The target is the ATP synthase epsilon chain from Thermoleophilia bacterium.

Target sequence: MAEFTLFPAKVVTPEGIAFDGEVQQLEVTSSAGGLGILARRSPVVADLKMGHIRAQLADGSWKVWASAEGFAQASDSTATIVVEDAIALQDIVASTATEWAQTGRERLAAAGDDVAEAKAAAHEVAWGEHLLALQGTETLTKH

Starting minibinder: SEYKKILKKILKRAERMIDRGLLSEDSKEIIEKYEDYLDEDLDDDEVLELIQELIDFLADKFQ

A model of the two together, with the target as the first chain:
Amino acid sequence: MAEFTLFPAKVVTPEGIAFDGEVQQLEVTSSAGGLGILARRSPVVADLKMGHIRAQLADGSWKVWASAEGFAQASDSTATIVVEDAIALQDIVASTATEWAQTGRERLAAAGDDVAEAKAAAHEVAWGEHLLALQGTETLTKH
Amino acid sequence: SEYKKILKKILKRAERMIDRGLLSEDSKEIIEKYEDYLDEDLDDDEVLELIQELIDFLADKFQ
Repeated sequence: MAEFTLFPAKVVTPEGIAFDGEVQQLEVTSSAGGLGILARRSPVVADLKMGHIRAQLADGSWKVWASAEGFAQASDSTATIVVEDAIALQDIVASTATEWAQTGRERLAAAGDDVAEAKAAAHEVAWGEHLLALQGTETLTKH
Repeated sequence: SEYKKILKKILKRAERMIDRGLLSEDSKEIIEKYEDYLDEDLDDDEVLELIQELIDFLADKFQ
């Protein structure tokens, strides 16, 4: 049962469209803090930081992704979320995320004076650690 | 304006995405076009619409 007006929302990543469907509401992680999006509200634009995306579906259930940096806009009755990566909480594999973070630490230690490599490695660590932190947060799917 | 600060952040992120191979190289012309708007005397509603256009354009430019 929908308690709010449904509106189309799309979550786009370099790997493809992570979500394309109708939602009652969205929550994204803006650089200024958590940001909620509902139908028929004032237009919204935001720069996104590493965090999560929450979408309430028509049946009232929530779908949640760990999300990397990106940007979002919501117009009169549609929303587009563009992020560098998104993975549904149910798809996070803890051992894989741990290995990813460890690989990032090794890359960072080996980067030396290569600033671009050091930044990429540090981001890989942060992303892996973020996935591990979110995997244990089942309360994001309950509301 | 606050919206121009957001536009700057989005443009910087888009440039980094191009450098990392996440956005196509033809996105550079789009970024340059929207960078020029930062120097114009635009009100908040106009900048907001530009940002929405920019995000929709960039959503189609992922590799």

All structures here are predictions, and the verdicts on binding are computed from them, not measured.

The first candidate puts leucine in place of Ile10, in the binder's first helix, and predicted affinity is about the same. Either side chain rests against the target's Phe71, suggesting that the ring accepts both hydrophobic shapes. The starting design remains the running best.

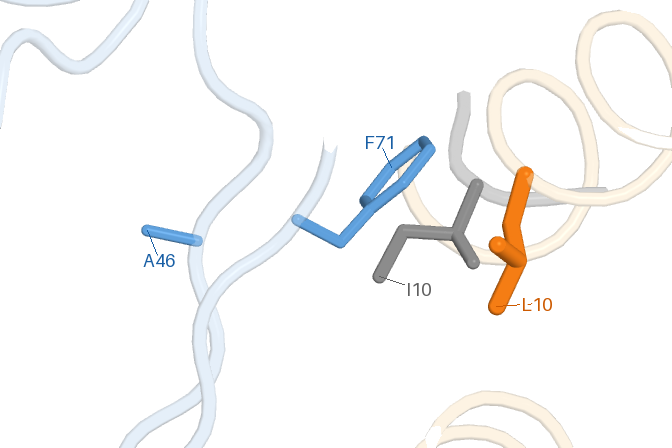
Leucine (orange) in place of Ile10 (gray), with the target's Ala46 and Phe71 in blue. Throughout, dashed lines are the polar contacts of just the one model drawn; only those that persist from model to model count as bonds in the text.

Lysine in place of Arg13 in the first helix, with histidine in place of Ile55 and glutamate in place of Asp56 in the third, is predicted to weaken binding. Lys13 keeps the salt bridge to the target's Asp47, and His55 reaches additional residues, but Glu56 loses the hydrogen bonds to the target's Gln73 and Thr80. That loss, or a polar ring against hydrophobic surface, may be responsible.

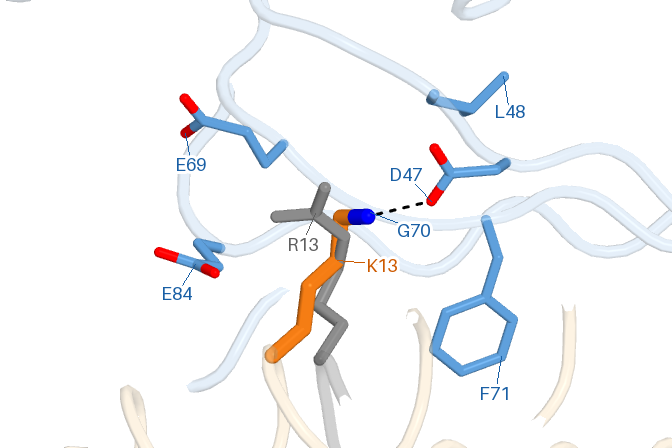
Lysine in place of Arg13, near the target's Asp47, Glu69 and Phe71.

A candidate with tyrosine in place of Arg20 and alanine in place of Leu48 is expected to be a weaker binder. In the first helix, a salt bridge to the target's Glu84 becomes a glancing contact. In the third, alanine only grazes the target's Val45, where leucine covered both it and Pro43. Either loss could matter.

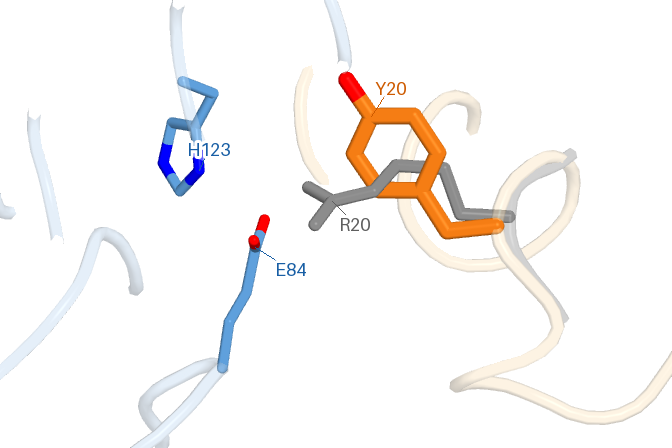
Tyrosine in place of Arg20, with the target's Glu84 and His123.

Serine in place of Arg13 leaves predicted binding essentially unchanged. Arginine's salt bridge to the target's Asp47 goes, but serine still meets Phe71 and hydrogen-bonds to Glu84. The binder's Lys9 and Arg16 now pair with those two acids, which may compensate. The change is not kept.

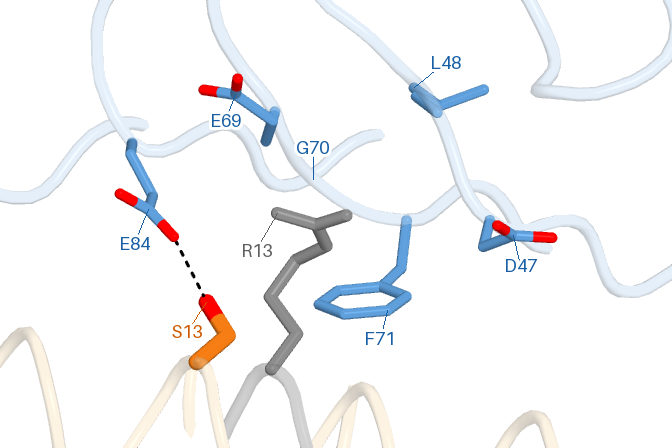
Serine in place of Arg13, near the target's Asp47, Phe71 and Glu84.

With isoleucine in place of Met17 and leucine in place of Ile55, predicted affinity is lower. Residue 17, in the first helix, shifts from the target's Glu84 to Pro14. Leu55 retains the target's Phe71 and Gln73 but loses Ala72. Both changes preserve hydrophobic character, so shape may matter at one or both sites.

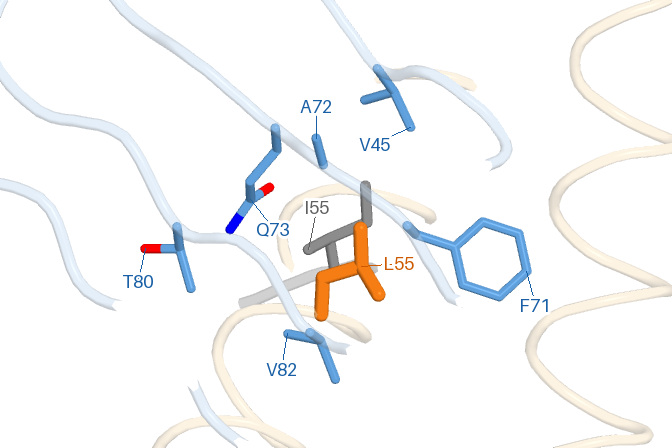
Leucine in place of Ile55, by the target's Phe71, Ala72 and Gln73.

Lysine in place of Leu48 together with asparagine in place of Ile55 is predicted to diminish binding greatly. The binder can no longer be placed reliably, so its new contacts are unknown. The original side chains covered the target's Pro43, Val45 and Phe71, and making both polar plausibly removes much of the third helix's hydrophobic grip.

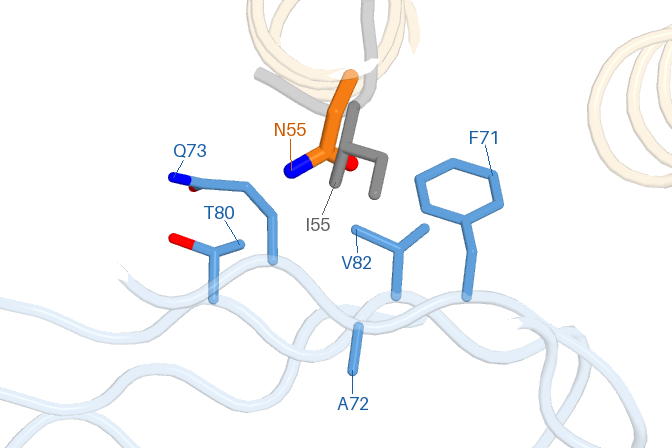
Asparagine in place of Ile55, with the target's Phe71, Gln73 and Val82.

Aspartate in place of Arg20, glutamate in place of Gln52 and leucine in place of Ile55 give a lower predicted affinity. Residue 20 loses its salt bridge to the target's Glu84 and now shares that residue's charge. In the third helix, Glu52 leaves the target's Val45 and trades a hydrogen bond to the Ala74 backbone for one to Ser75, while Leu55 again misses the target's Ala72. These effects cannot be separated.

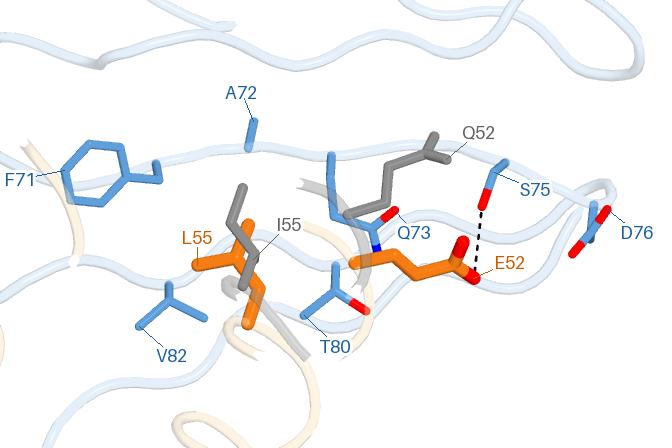
Leucine in place of Ile55 and glutamate in place of Gln52, near the target's Phe71, Gln73 and Ser75.

Combining serine in place of Arg13 with serine in place of Phe62 is predicted to weaken binding. At the end of the third helix, phenylalanine lies across the target's Val12, Thr13, Pro14 and Val82, a patch that serine merely skims. Since Ser13 alone is tolerated, losing this large nonpolar side chain is the likely cause.

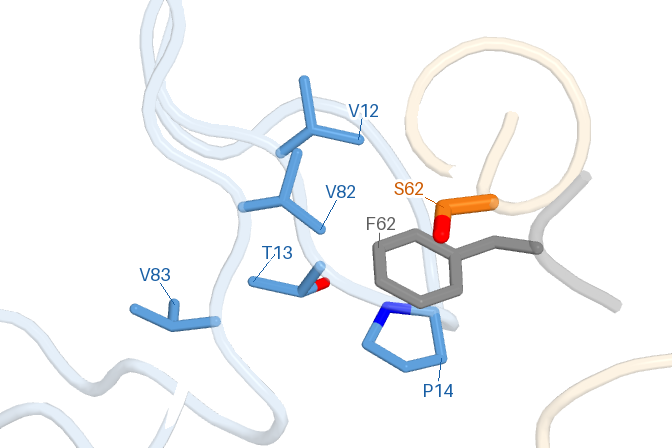
Serine in place of Phe62, by the target's Val12, Pro14 and Val82.

Leucine in place of Met17 makes little difference to predicted affinity and is not retained. Methionine's contact with the target's Glu84 gives way to a faint one with Pro14, so methionine itself appears dispensable.

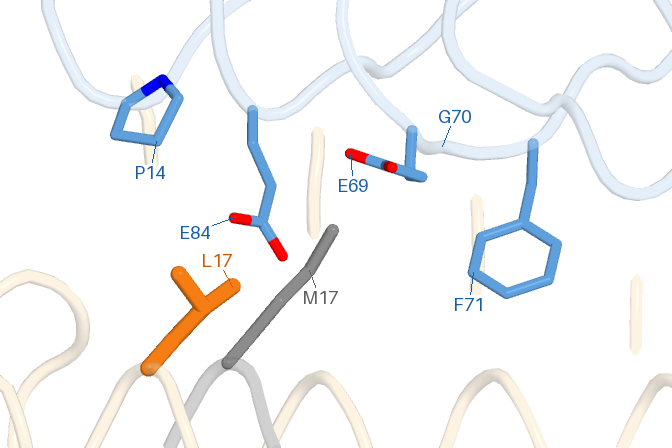
Leucine in place of Met17, near the target's Pro14 and Glu84.

The next candidate has asparagine in place of Met17, arginine in place of Leu22 and methionine in place of Phe62, and is expected to bind about as well as the running best. Asn17 hydrogen-bonds to the target's Glu84, and Arg22, in a loop, adds a salt bridge to it. Met62 holds the target's Pro14 and Val82 but not Val12 or Thr13. The polar gains may offset this reduced coverage. None of the changes is kept.

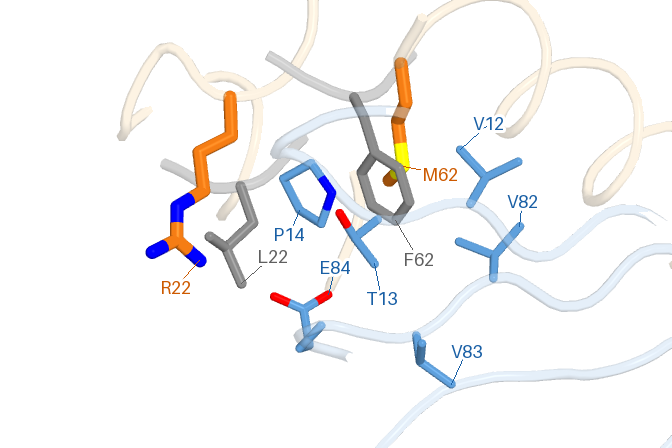
Methionine in place of Phe62 and arginine in place of Leu22, with the target's Pro14, Val82 and Glu84.

Predicted affinity is lower with serine in place of Ile10. Serine still touches the target's Phe71, but offers the ring much less nonpolar surface. As leucine is tolerated here, the position seems to need hydrophobic bulk.

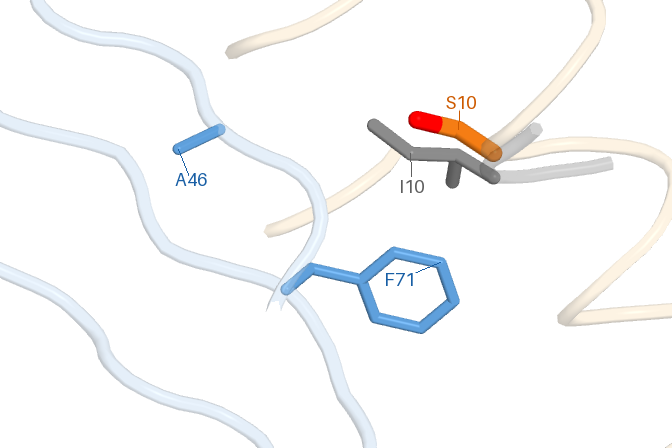
Serine in place of Ile10, beside the target's Ala46 and Phe71.

Serine in place of Gln63, at the binder's C-terminus, is predicted to boost binding. Glutamine only brushes the target's Pro14, whereas serine settles against Ile17. Elsewhere, the binder's Lys9 takes over the salt bridge to the target's Asp47 and reaches Phe71, while the binder's Arg13 lies against the target's Glu84. The smaller residue may let the whole binder seat differently. This becomes the running best.

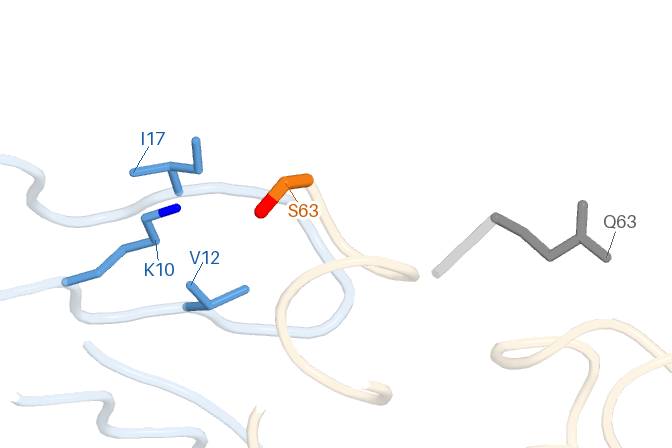
Serine in place of Gln63, with the old binder laid onto the new pose, near the target's Val12 and Ile17.

Glutamine in place of Leu48 and alanine in place of Gln52 leave predicted affinity about level, and neither is adopted. Gln48 preserves contact with the target's Val45 and adds a hydrogen bond to the Pro43 backbone. Ala52 gives up the target's Val45 but stays on Gln73. Position 48 can apparently be polar if it still reaches the surface.

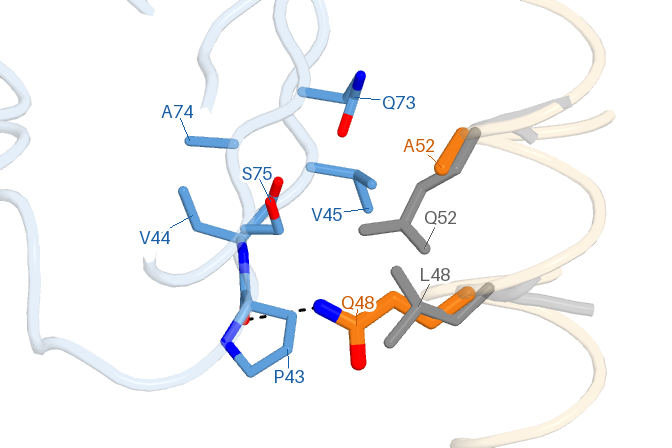
Alanine in place of Gln52 and glutamine in place of Leu48, by the target's Pro43, Val45 and Gln73.

Tyrosine in place of Arg20 with histidine in place of Asp56 is predicted to diminish binding. Tyr20 has no lasting contact to replace the salt bridge with the target's Glu84. His56 still hydrogen-bonds to the target's Gln73 but only leans on Thr80. Losing Arg20 is again a suspect, though it is not isolated.

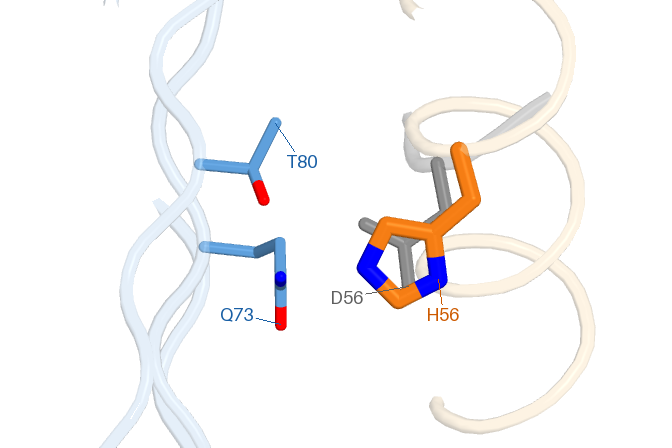
Histidine in place of Asp56, with the target's Gln73 and Thr80.

With tyrosine in place of Ile6, in the first helix, expected binding hardly moves. The ring extends from the target's Val45 to Ala46 and Asp47, but the binder's Ile55 and Asp56 lose contacts with the target's Phe71 and Gln73, respectively. Gains and losses may cancel, and Ile6 stays.

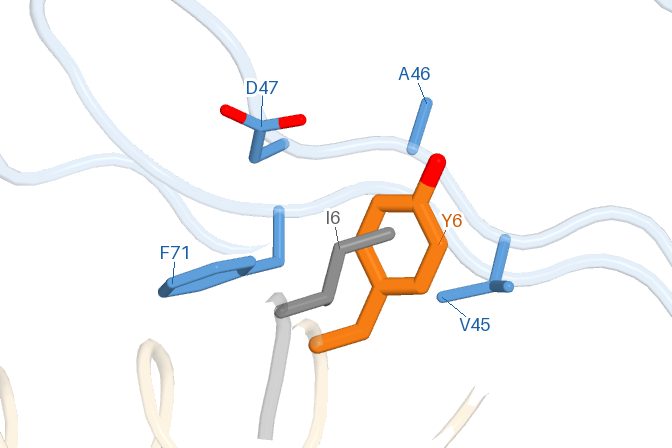
Tyrosine in place of Ile6, along the target's Val45, Ala46 and Asp47.

A candidate carrying tyrosine in place of Arg13 and isoleucine in place of Phe62 is expected to be a weaker binder. Tyr13 reaches the target's Val82 but cannot form arginine's salt bridge with Glu84. Ile62 keeps the target's Val12 and Pro14 while losing Thr13 and Val82. The missing charge, the smaller footprint or both could account for this.

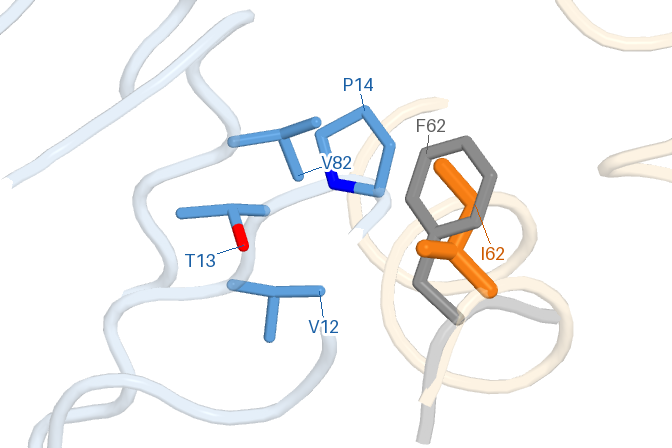
Isoleucine in place of Phe62, by the target's Val12, Thr13, Pro14 and Val82.

Leucine in place of Ile10, lysine in place of Leu22 and glutamine in place of Asp56 are together predicted to strengthen binding. Leu10 stays on the target's Phe71, now joined by the binder's Ile6. Lys22 keeps contact with the target's Pro14 and adds a salt bridge to Glu15. Gln56 hydrogen-bonds to the target's Thr80 but no longer to Gln73. A more positive binder may suit this acidic surface, though no single change can be credited. All three enter the running best.

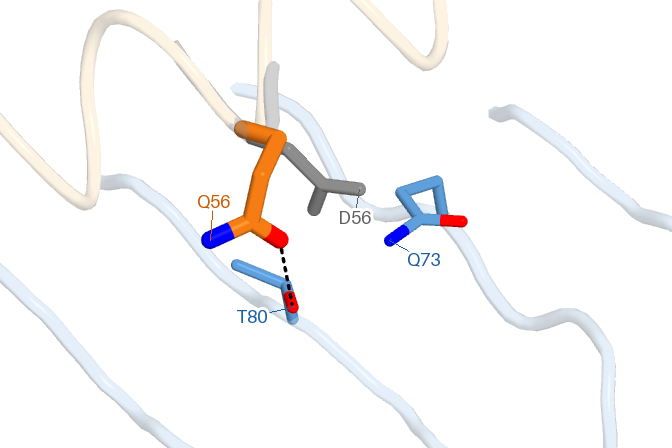
Glutamine in place of Asp56, with the target's Gln73 and Thr80.

With arginine in place of Lys9, methionine in place of Lys22 and glutamate in place of Gln52, predicted affinity is lower. Arg9, in the first helix, maintains the salt bridge to the target's Asp47. Met22 forfeits the one to the target's Glu15, and Glu52 loses a hydrogen bond to the target's Gln73. Those losses, along with a more negative charge, are plausible causes.

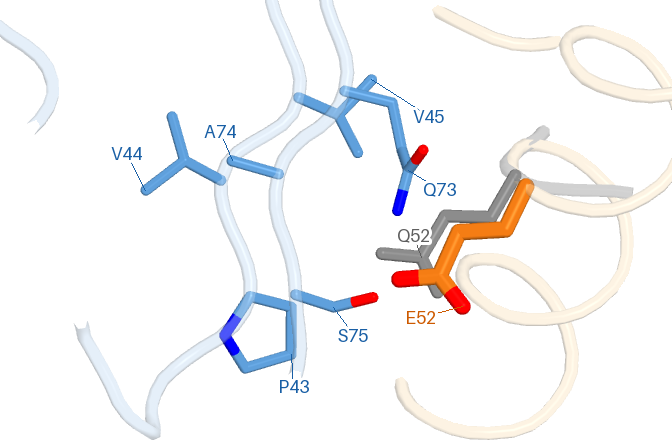
Glutamate in place of Gln52, near the target's Val45, Gln73 and Ser75.

Serine in place of Arg16 and alanine in place of Gln52 yield what is expected to be a stronger binder. Residue 16, in the first helix, makes no persistent target contact before or after. Ala52 stays against the target's Gln73 without the hydrogen bond, and the binder's Ala59 regains contact with the target's Val12. The contacts do not clearly explain the gain. Both changes are kept.

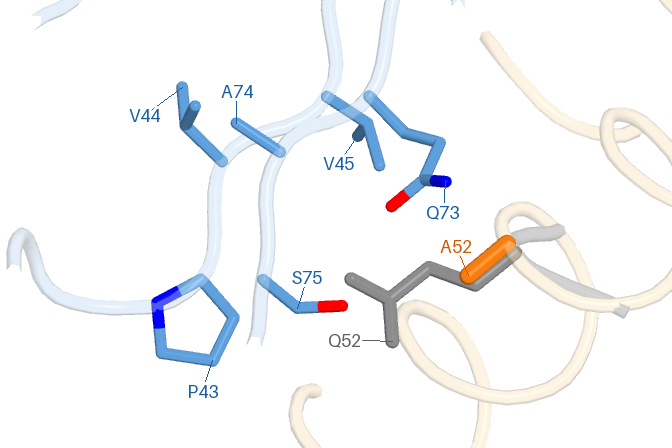
Alanine in place of Gln52, near the target's Val45, Gln73 and Ser75.

That candidate is the best overall, carrying Leu10, Ser16, Lys22, Ala52, Gln56 and Ser63. Its predicted affinity is far higher than the starting design's, and its interface is modelled with confidence.

Final sequence: SEYKKILKKLLKRAESMIDRGKLSEDSKEIIEKYEDYLDEDLDDDEVLELIAELIQFLADKFS

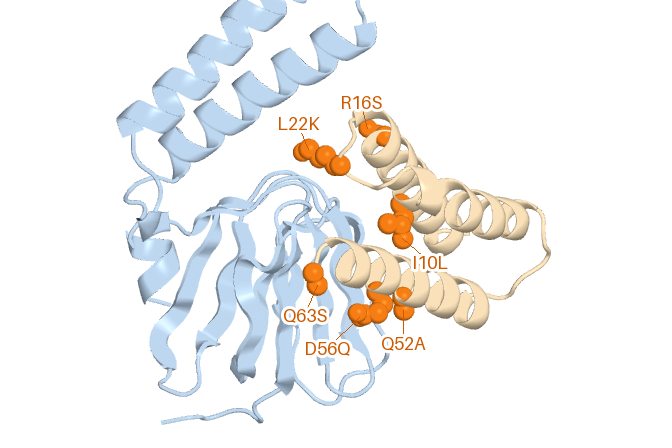
The final complex, with the target pale blue, the binder pale orange and the changed side chains as orange spheres.

The predictions favor a binder that covers the target's exposed hydrophobic residues. Binder position 10 wants leucine or isoleucine against the target's Phe71, and Ile55 is best left beside it, since every candidate replacing it is predicted to be weaker, though always with other changes present. Position 62 wants a large nonpolar side chain over the target's Val12, Pro14 and Val82. Phenylalanine is best supported, with methionine tolerated in one combination. The binder's Tyr3, Leu48 and Ile51 cover the target's Val45.

Around this core, the predictions favor positive charge. The binder's Lys9 pairs with the target's Asp47, and in the final model its Arg13, Arg20 and Lys22 all converge on the target's Glu84. Arg20 looks worth preserving, whereas Arg13 can give way to serine in the starting design. Small residues suit binder positions 52 and 63, and glutamine at 56 maintains a hydrogen bond to the target's Thr80.

The predictions argue against serine at 10 or 62 and, most strongly, against making 48 and 55 polar together. Glutamate at 52 or 56 also looks unfavorable, although that evidence comes only from combined changes.